# Mutating a nanobody against the ribonuclease P protein

The target is the ribonuclease P protein component from Hyphomicrobiales.

Target sequence: MNKPKQILRLRKRAEFLALRNGEKRRGPLFLLEVRERTEEESQTAKIGEKPRAGFTVTKKNGNAVIRNRIRRRLREAVRCHAGRDMAPSTDYVIVAREQALTAPFSRLTEELSRRIKAKGERRGDGKRRTERPESGPVNGK

Starting nanobody, numbered sequentially along the chain: QLQLVESGGGLVQAGGSMRLSCAASRNYDIEEIGWHRQAPGKQRELVAKIWGGLITYADSVKGRFTISRDNTKNTVYLQMNSLKVEDTAVYYCAAEPTYVIDLYWGQGTQVTVSS

Computed backbone of the complex, before any changes:
């Protein structure tokens, strides 16, 4: 049996700031920021090729209770489903839109997985195409 | 890595009470911790969890079960009252440490409610 991929949490302000210059993948429920790490960054942080994910929920999305609910929903979506699609040595920040609070959970996970799998539209980049089958192990139902 | 150890399960008559305990490794900060259960032939389901001071219960256990946490011992408890035969399941402690987006599971403890 394949071991589930471990996704590390982005926690430090500097880690989030590094993604501001990364690729943006816009969706109706969130903005996804994506940045491939250098080998030096991975070695310094001692994290190997593990992907990392972070969550940004600004005050425009509501009070602290509302923001925590959005963050929890996004975290759960990554943990249960979309995280399996994350690429090695890559950092992701999910910037919530207000619709992330109320969208059905299945839509949230599907939109995250779709945006995580989306590649830059440049041909000949040498990376995996977005057409790989996304059917993977069943996450905790 | 994070380790979770459940205790407190066993056999109990319907209408009775039981308390489950889960000790988490002390060297980890915990983002979320709680209880799930899996009855024979069914999928594992959330029972109760604590995240950021917020407590969530499955509808089927509200008013009968109480989750609580002793932060000094990194231990979570599930007080189960007014037990029903339908509560029969393996109960799993589950926790997510703050450094990773992954839910770690205990080995489970059997709770059997007899009529």
């Amino acid at each position: 049996m394949n071991k589930p991929k471990q996704i590390l949490r982005l926690r430090k302000r500097a880690e989030f700031l590094a993604l501001r210059n990364g690729e943006k993948r816009r969706g109706p429920l969130f903005l996804l920021e994506v940045r491939e790490r250098t080998e030096e960054e991975s070695q310094t942080a001692k994290i190997g090729e593990k992907p990392r994910a972070g969550f940004t929920v600004t005050k425009k999305n509501g009070n602290a209770v509302i923001r925590n609910r959005i963050r929890r929903r996004l975290r759960e979506a990554v943990r249960c489903h979309a995280g399996r699609d994350m690429a090695p040595s890559t950092d992701y920040v999910i910037v919530a839109r207000e619709q992330a609070l109320t969208a059905p959970f299945s839509r949230l996970t599907e939109e995250l997985s779709r945006r995580i799998k989306a590649k830059g539209e440049r041909r000949g980049d040498g990376k995996r195409r977005t057409e790989r089958p996304e059917s993977g192990p069943v996450n905790g139902k | 890595q994070l380790q979770l150890v459940e205790s407190g399960g066993g056999l109990v008559q319907a209408g009775g009470s039981m308390r489950l305990s889960c000790a988490a490794s002390r060297n980890y900060d915990i983002e979320e911790i709680g209880w799930h259960r899996q009855a024979p032939g069914k999928q594992r389901e959330l029972v109760a969890k604590i995240w950021g001071g917020l407590i969530t219960y499955a509808d089927s256990v509200k008013g009968r079960f109480t989750i609580s946490r002793d932060n000094t011992k990194n231990t979570v408890y599930l007080q189960m009252n007014s037990l029903k035969v339908e509560d029969t399941a393996v109960y799993y402690c589950a926790a997510e440490p703050t450094y990773v987006i992954d839910l770690y599971w205990g080995q489970g403890t059997q709770v059997t409610v007899s009529s």

However plausible they look, the structures and binding effects here are computed predictions, not measurements.

## Step 1: L103T

L103T, in CDR3, gives a large predicted loss. The binder's Leu103 rests against Arg79 on a target helix, whereas the threonine variant has no reliably modelled binding position. Arginine has a hydrocarbon stem beneath its charged tip, and threonine is probably too short and polar to cover it. The starting design remains the template.

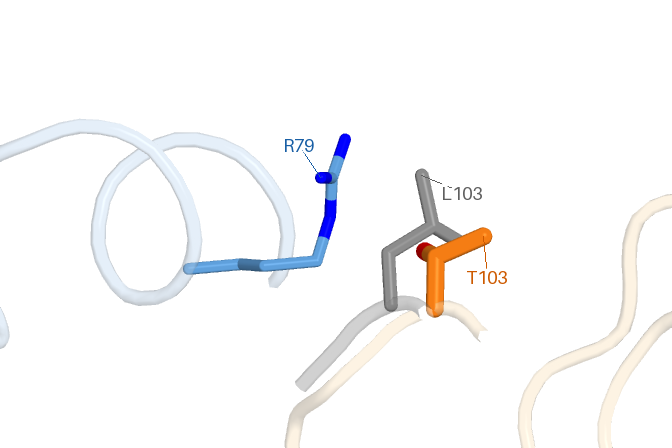
L103T beside target Arg79, with the old side chain in gray, the new one in orange and the target in blue. In every panel, a dashed line is a polar contact in that particular model; the discussion ignores those that don't recur across predictions.

## Step 2: Y99T/D102H

The CDR3 double mutant Y99T/D102H is a better predicted binder and becomes the template. Binder residue 99 keeps its backbone hydrogen bond to target Arg9, which needs no aromatic ring. At binder position 102, aspartate only grazes target Arg79, while histidine lies against target Pro4. That new contact may help, but the two mutations cannot be credited separately.

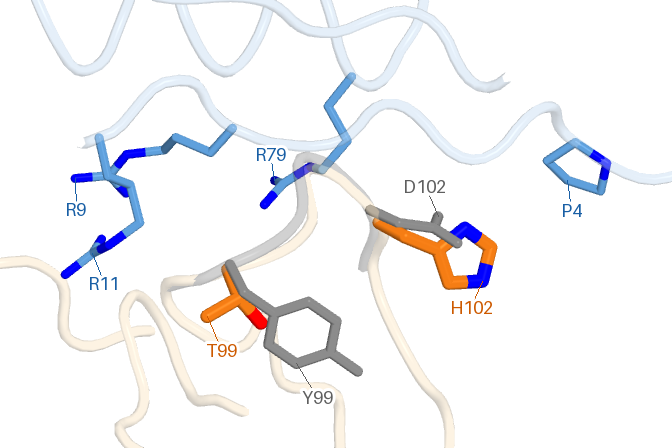
Y99T/D102H with target Pro4, Arg9, Arg11 and Arg79.

## Step 3: I101V/Y104P

With I101V/Y104P, both in CDR3, predicted affinity falls sharply. The template's Ile101 pairs its backbone with target Ile7 and nestles among target Ile7, Phe55 and Val78, while its Tyr104 only brushes target Gln6. No dependable complex emerges for the variant. Valine could underfill the hydrophobic pocket, proline could distort the loop, or both.

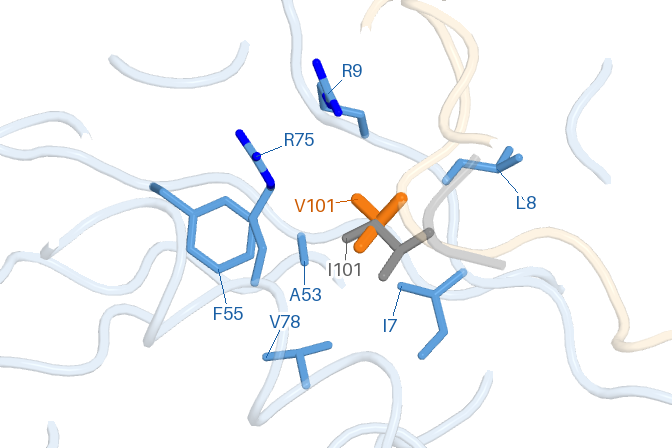
I101V among target Ile7, Phe55, Val78 and their neighbours.

## Step 4: E96R/Y104R

E96R/Y104R is predicted to be severely damaging. Glu96 in CDR3 forms salt bridges with target Arg75 and Arg79, and the mutated nanobody cannot be placed with confidence. Reversing a charge that faces arginines is a likely cause, although the binder's Arg104 adds positive charge too and may share responsibility.

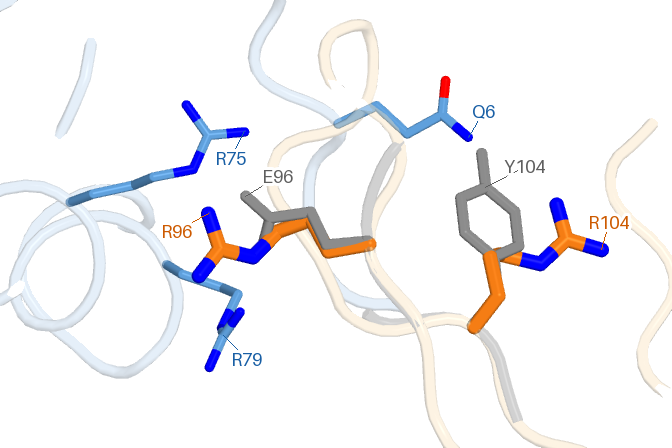
E96R/Y104R laid onto the template's pose, with target Gln6, Arg75 and Arg79.

## Step 5: H102Q

H102Q brings a predicted gain and is carried forward. This CDR3 position trades histidine's contact with target Pro4 for a hydrogen bond to target Gln6. Glutamine's flexible amide can both donate and accept hydrogen bonds, which plausibly suits this polar spot on the target's N-terminal loop.

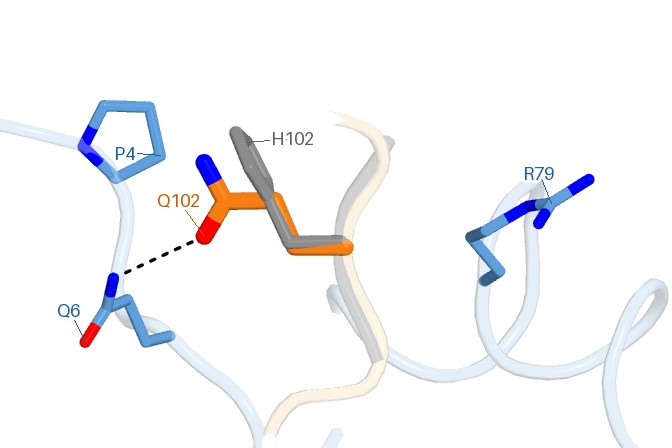
H102Q with target Pro4, Gln6 and Arg79.

## Step 6: W51D

Predicted affinity rises with W51D in CDR2, and the mutation joins the template. The binder's Trp51 lies against target Asn68 and Arg72. Aspartate keeps the Arg72 contact and adds a salt bridge to target Arg75. Nearby, binder Leu54 settles onto Arg72, while binder Glu96 loses its close packing with Arg75. On such a basic helix, a complementary charge seems to be worth more than a large aromatic surface.

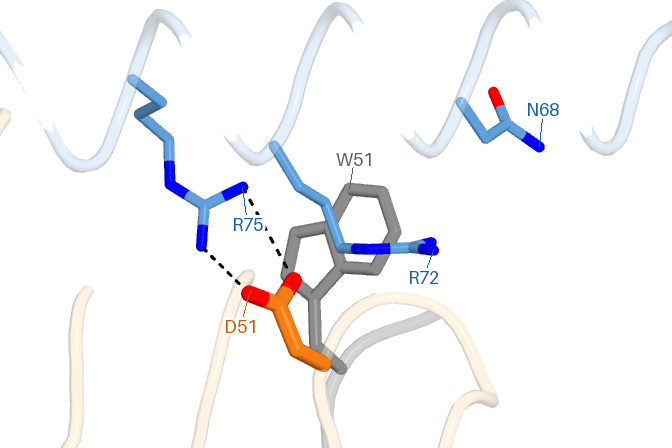
W51D facing target Asn68, Arg72 and Arg75.

## Step 7: I101A

The I101A variant is predicted to bind far more weakly. Alanine preserves the backbone hydrogen bond to target Ile7 and still touches target Ile7 and Arg79, but no longer reaches target Arg9, Phe55 or Val78. New contacts from binder Glu96, including a salt bridge to target Arg9, do not compensate. This single mutation suggests that the pocket needs filling even when the backbone pairing is intact.

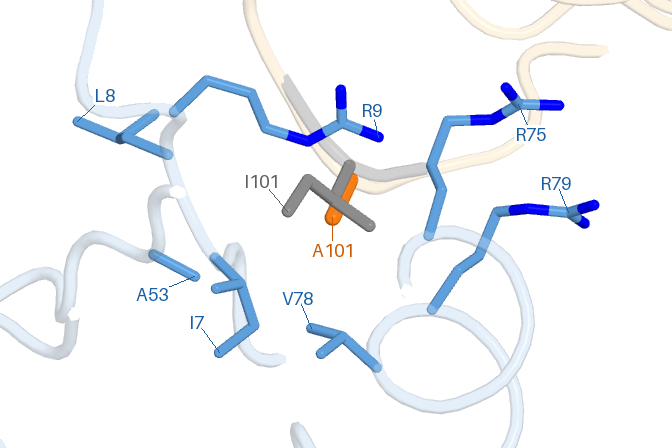
I101A with target Ile7, Arg9, Val78, Arg79 and surrounding residues.

## Step 8: E31D/I101Y

Combining E31D in CDR1 with I101Y yields a much poorer predicted binder. The binder's Glu31 forms salt bridges with target Arg9 and Arg75, and the shorter aspartate retains only Arg9. Binder Tyr101 extends its contacts to target Leu8, Ala53 and Arg75 and hydrogen bonds to the Ala53 backbone. The lost salt bridge, the cost of burying a hydroxyl, or both may outweigh these additions.

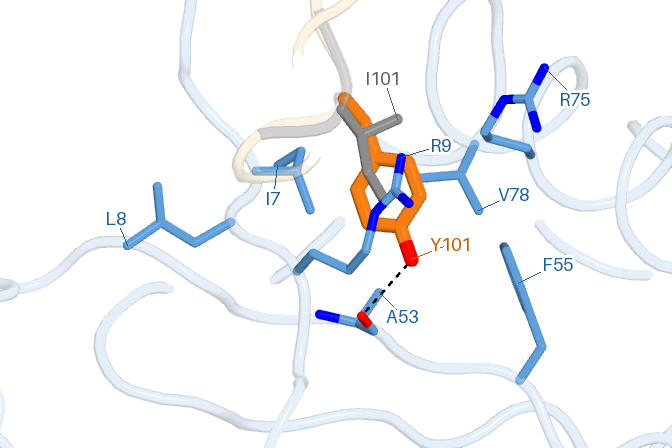
I101Y surrounded by target residues including Leu8, Ala53, Phe55 and Arg75.

## Step 9: L54D

L54D, in CDR2, leaves predicted affinity about the same, so the template keeps leucine. Aspartate stays against target Arg72 and adds a salt bridge to it. The attraction may be offset by the cost of stripping water from both charges, so an extra ion pair need not bring a benefit.

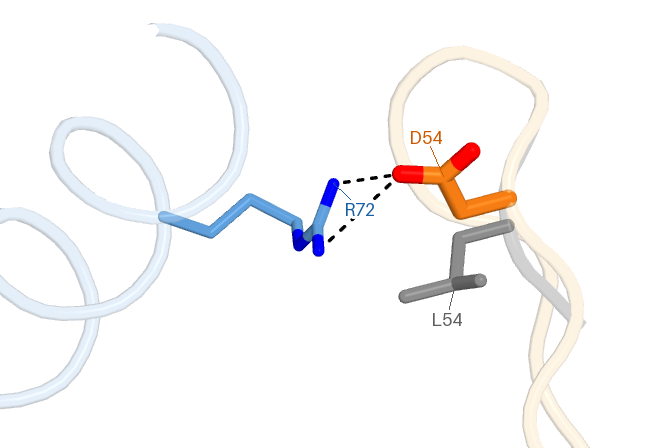
L54D next to target Arg72.

## Step 10: L54I/Y104F

L54I/Y104F is predicted to be tolerated, with no clear change, and is not adopted. Binder Ile54 contacts target Arg72 as leucine does. Removing the hydroxyl from binder Tyr104 eliminates its hydrogen bond to target Gln6 and leaves only a glancing contact. That bond appears to contribute little, unless the two mutations cancel.

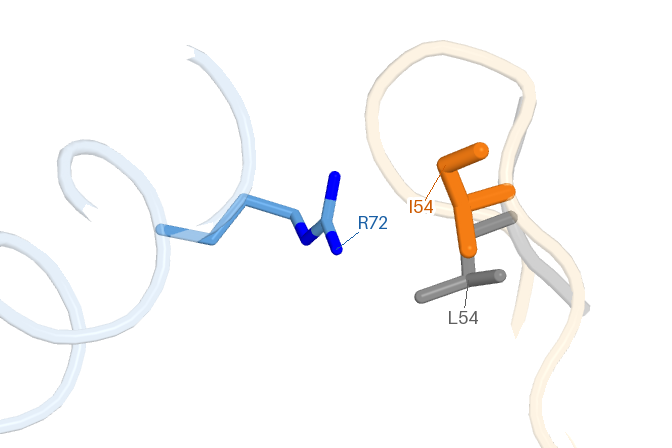
L54I alongside target Arg72.

## Step 11: L54M

The L54M variant is predicted to bind about as tightly as the template, which stays in place. Methionine also leans on target Arg72. Since branched, unbranched and acidic side chains fare alike, binder position 54 seems to make few demands on chemistry.

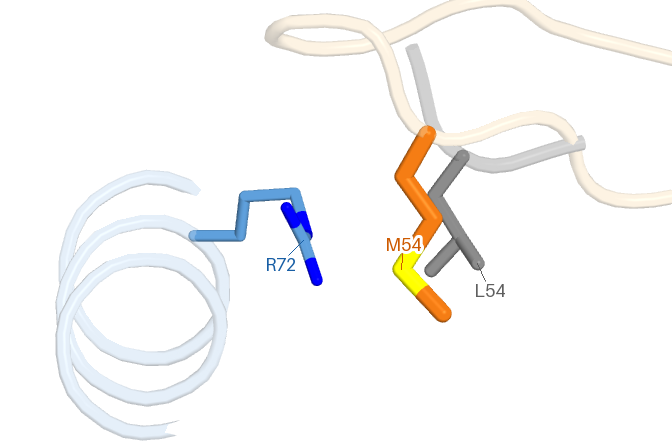
L54M with target Arg72.

## Step 12: E31Y/T98A

A large predicted loss follows E31Y/T98A. Binder Tyr31 still lies against target Arg75 but cannot form glutamate's salt bridges to target Arg9 and Arg75. In CDR3, residue 98 only skims target Arg9 and Arg11, as either threonine or alanine. The missing negative charge is therefore the likelier cause, though neither mutation is tested alone.

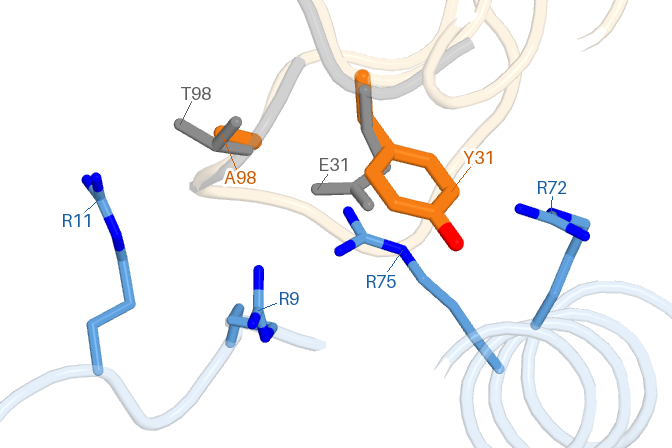
E31Y/T98A with target Arg9, Arg11, Arg72 and Arg75.

## Step 13: I101L

I101L makes a poorer predicted binder. Leucine keeps the backbone bond to target Ile7 and most of the pocket contacts, but picks up target Arg75 in place of Arg79. The two side chains have the same size and similar hydrophobicity, so the result points to shape: moving the branch point probably changes the fit.

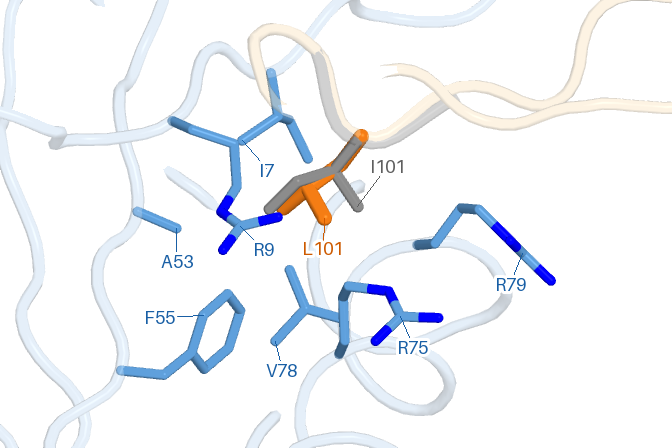
I101L among target Ile7, Phe55, Arg75, Val78 and Arg79.

## Step 14: L103I

Predicted affinity falls with L103I. Isoleucine still meets target Arg79, but binder Glu32 loses its salbridge-forming contact with that arginine and binder Leu54 comes away from target Arg72. Binder Lys49 also exchanges one like-charged neighbour, target Arg79, for another, Arg72. Isoleucine branches close to the backbone, as threonine does in step 1, and this may shift how the nanobody sits on the helix.

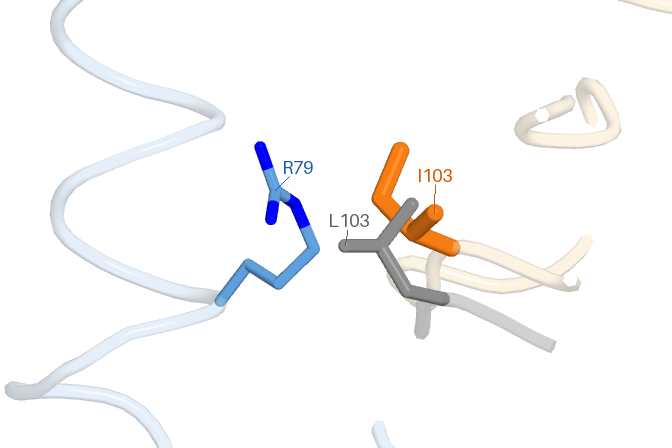
L103I against target Arg79.

## Step 15: I101F

I101F is predicted to be tolerated, roughly matching the template, which retains isoleucine. Phenylalanine preserves the backbone bond and pocket contacts while also reaching target Leu8, Ala53 and Arg75. Binder Glu96 draws closer to target Arg75 and Arg79. The pocket apparently has room for a flat, nonpolar ring, although the added contact brings no clear predicted gain.

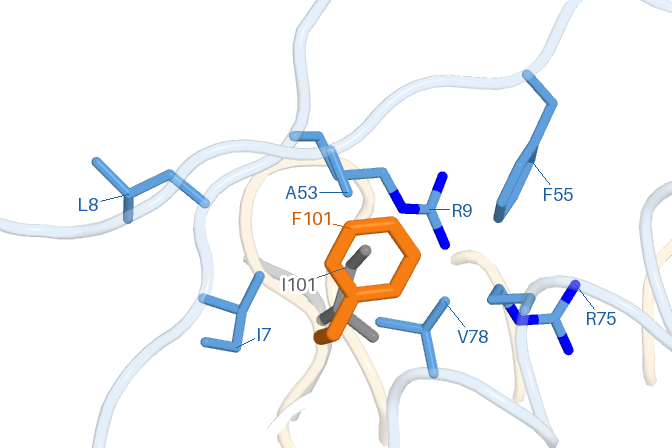
I101F with target Ile7, Leu8, Ala53, Phe55 and nearby residues.

## Step 16: V100P

With V100P in CDR3, the nanobody is predicted to bind more weakly. Proline touches target Gln6 just as valine does, but its neighbours change. Binder Thr99 replaces its backbone-to-backbone bond to target Arg9 with a side-chain bond to that backbone, and binder Tyr104 loses its hydrogen bond to Gln6. Proline's rigid ring probably disturbs the alignment of CDR3 with the target loop.

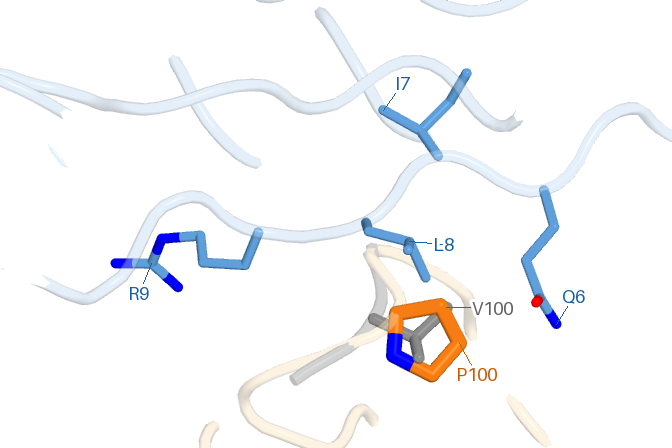
V100P beside target Gln6, Ile7, Leu8 and Arg9.

## Step 17: I101W

I101W is predicted to be strongly damaging. Tryptophan keeps the backbone bond to target Ile7 and adds a hydrogen bond to the backbone of target Ala53. However, it loses contact with target Arg79, and binder Glu31 no longer packs against target Arg75. Other contacts form nearby, so these changes alone hardly explain the size of the effect. The indole may simply be too bulky to fit without strain.

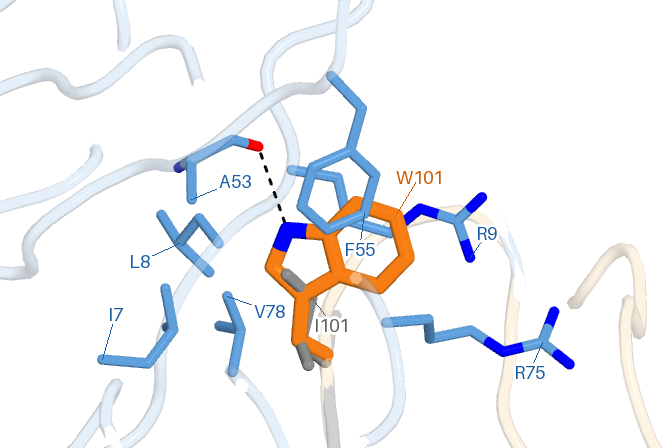
I101W amid target Ile7, Ala53, Phe55, Arg75 and Val78.

## Step 18: L54V/I101M

L54V/I101M results in a predicted loss and is set aside. Binder Val54 still touches target Arg72, and binder Met101 keeps isoleucine's contacts while adding target Arg75, so the contacts offer no clear reason. Given the tolerance at position 54, the cost of immobilising a flexible methionine is a reasonable guess, but valine cannot be excluded.

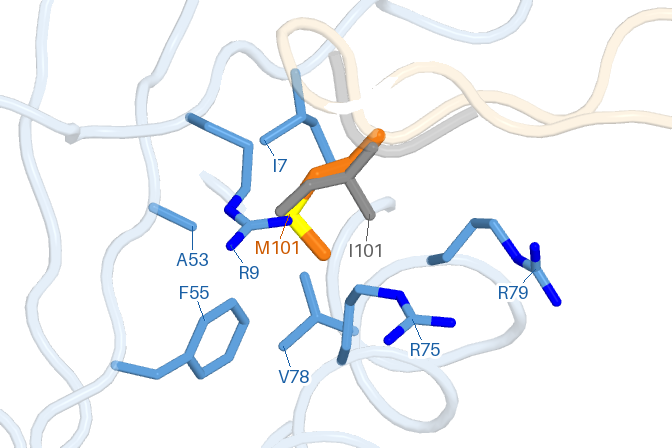
I101M with target Ile7, Phe55, Arg75, Val78 and Arg79.

## The resulting design and what the target favors

The best design overall is the template from step 6, which differs from the start by W51D/Y99T/D102Q. It is a far better predicted binder than the starting nanobody, and its interface is modelled with confidence.

Final sequence: QLQLVESGGGLVQAGGSMRLSCAASRNYDIEEIGWHRQAPGKQRELVAKIDGGLITYADSVKGRFTISRDNTKNTVYLQMNSLKVEDTAVYYCAAEPTTVIQLYWGQGTQVTVSS

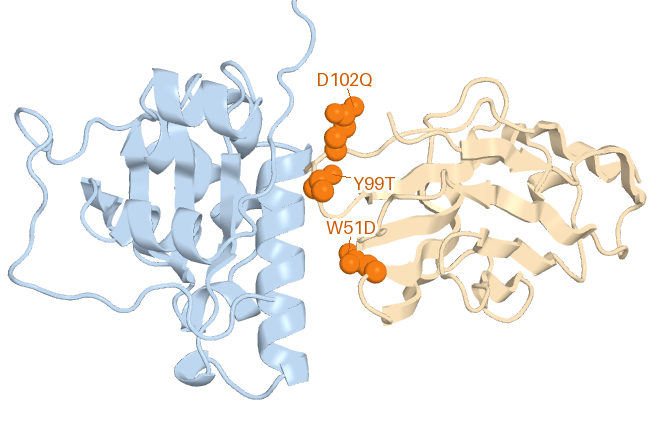
The final complex, with the target in pale blue, the nanobody in pale orange and the W51D/Y99T/D102Q side chains as orange spheres.

The predictions favor acidic side chains facing the target's arginines. Binder Glu31, Glu32, Asp51 and Glu96 converge on target Arg75, with Glu31 also reaching target Arg9, and Glu32 and Glu96 reaching target Arg79. Variants that shorten or replace Glu31, or reverse the charge of Glu96, fare much worse, though each carries a second mutation.

They also favor a well-fitted hydrophobic anchor at binder position 101, either isoleucine or phenylalanine, among target Ile7, Phe55 and Val78. Alanine, tryptophan and, less severely, leucine are best avoided there, while valine, tyrosine and methionine appear only in double mutants with predicted losses. At binder position 103, leucine is preferred over isoleucine or threonine against target Arg79.

Finally, the modelled interface favors a CDR3 whose backbone pairs with target Ile7 and Arg9, with no proline at binder position 100 and a glutamine at 102 to meet target Gln6. Binder position 54 offers the most freedom, accepting either an aliphatic side chain or aspartate with little predicted change.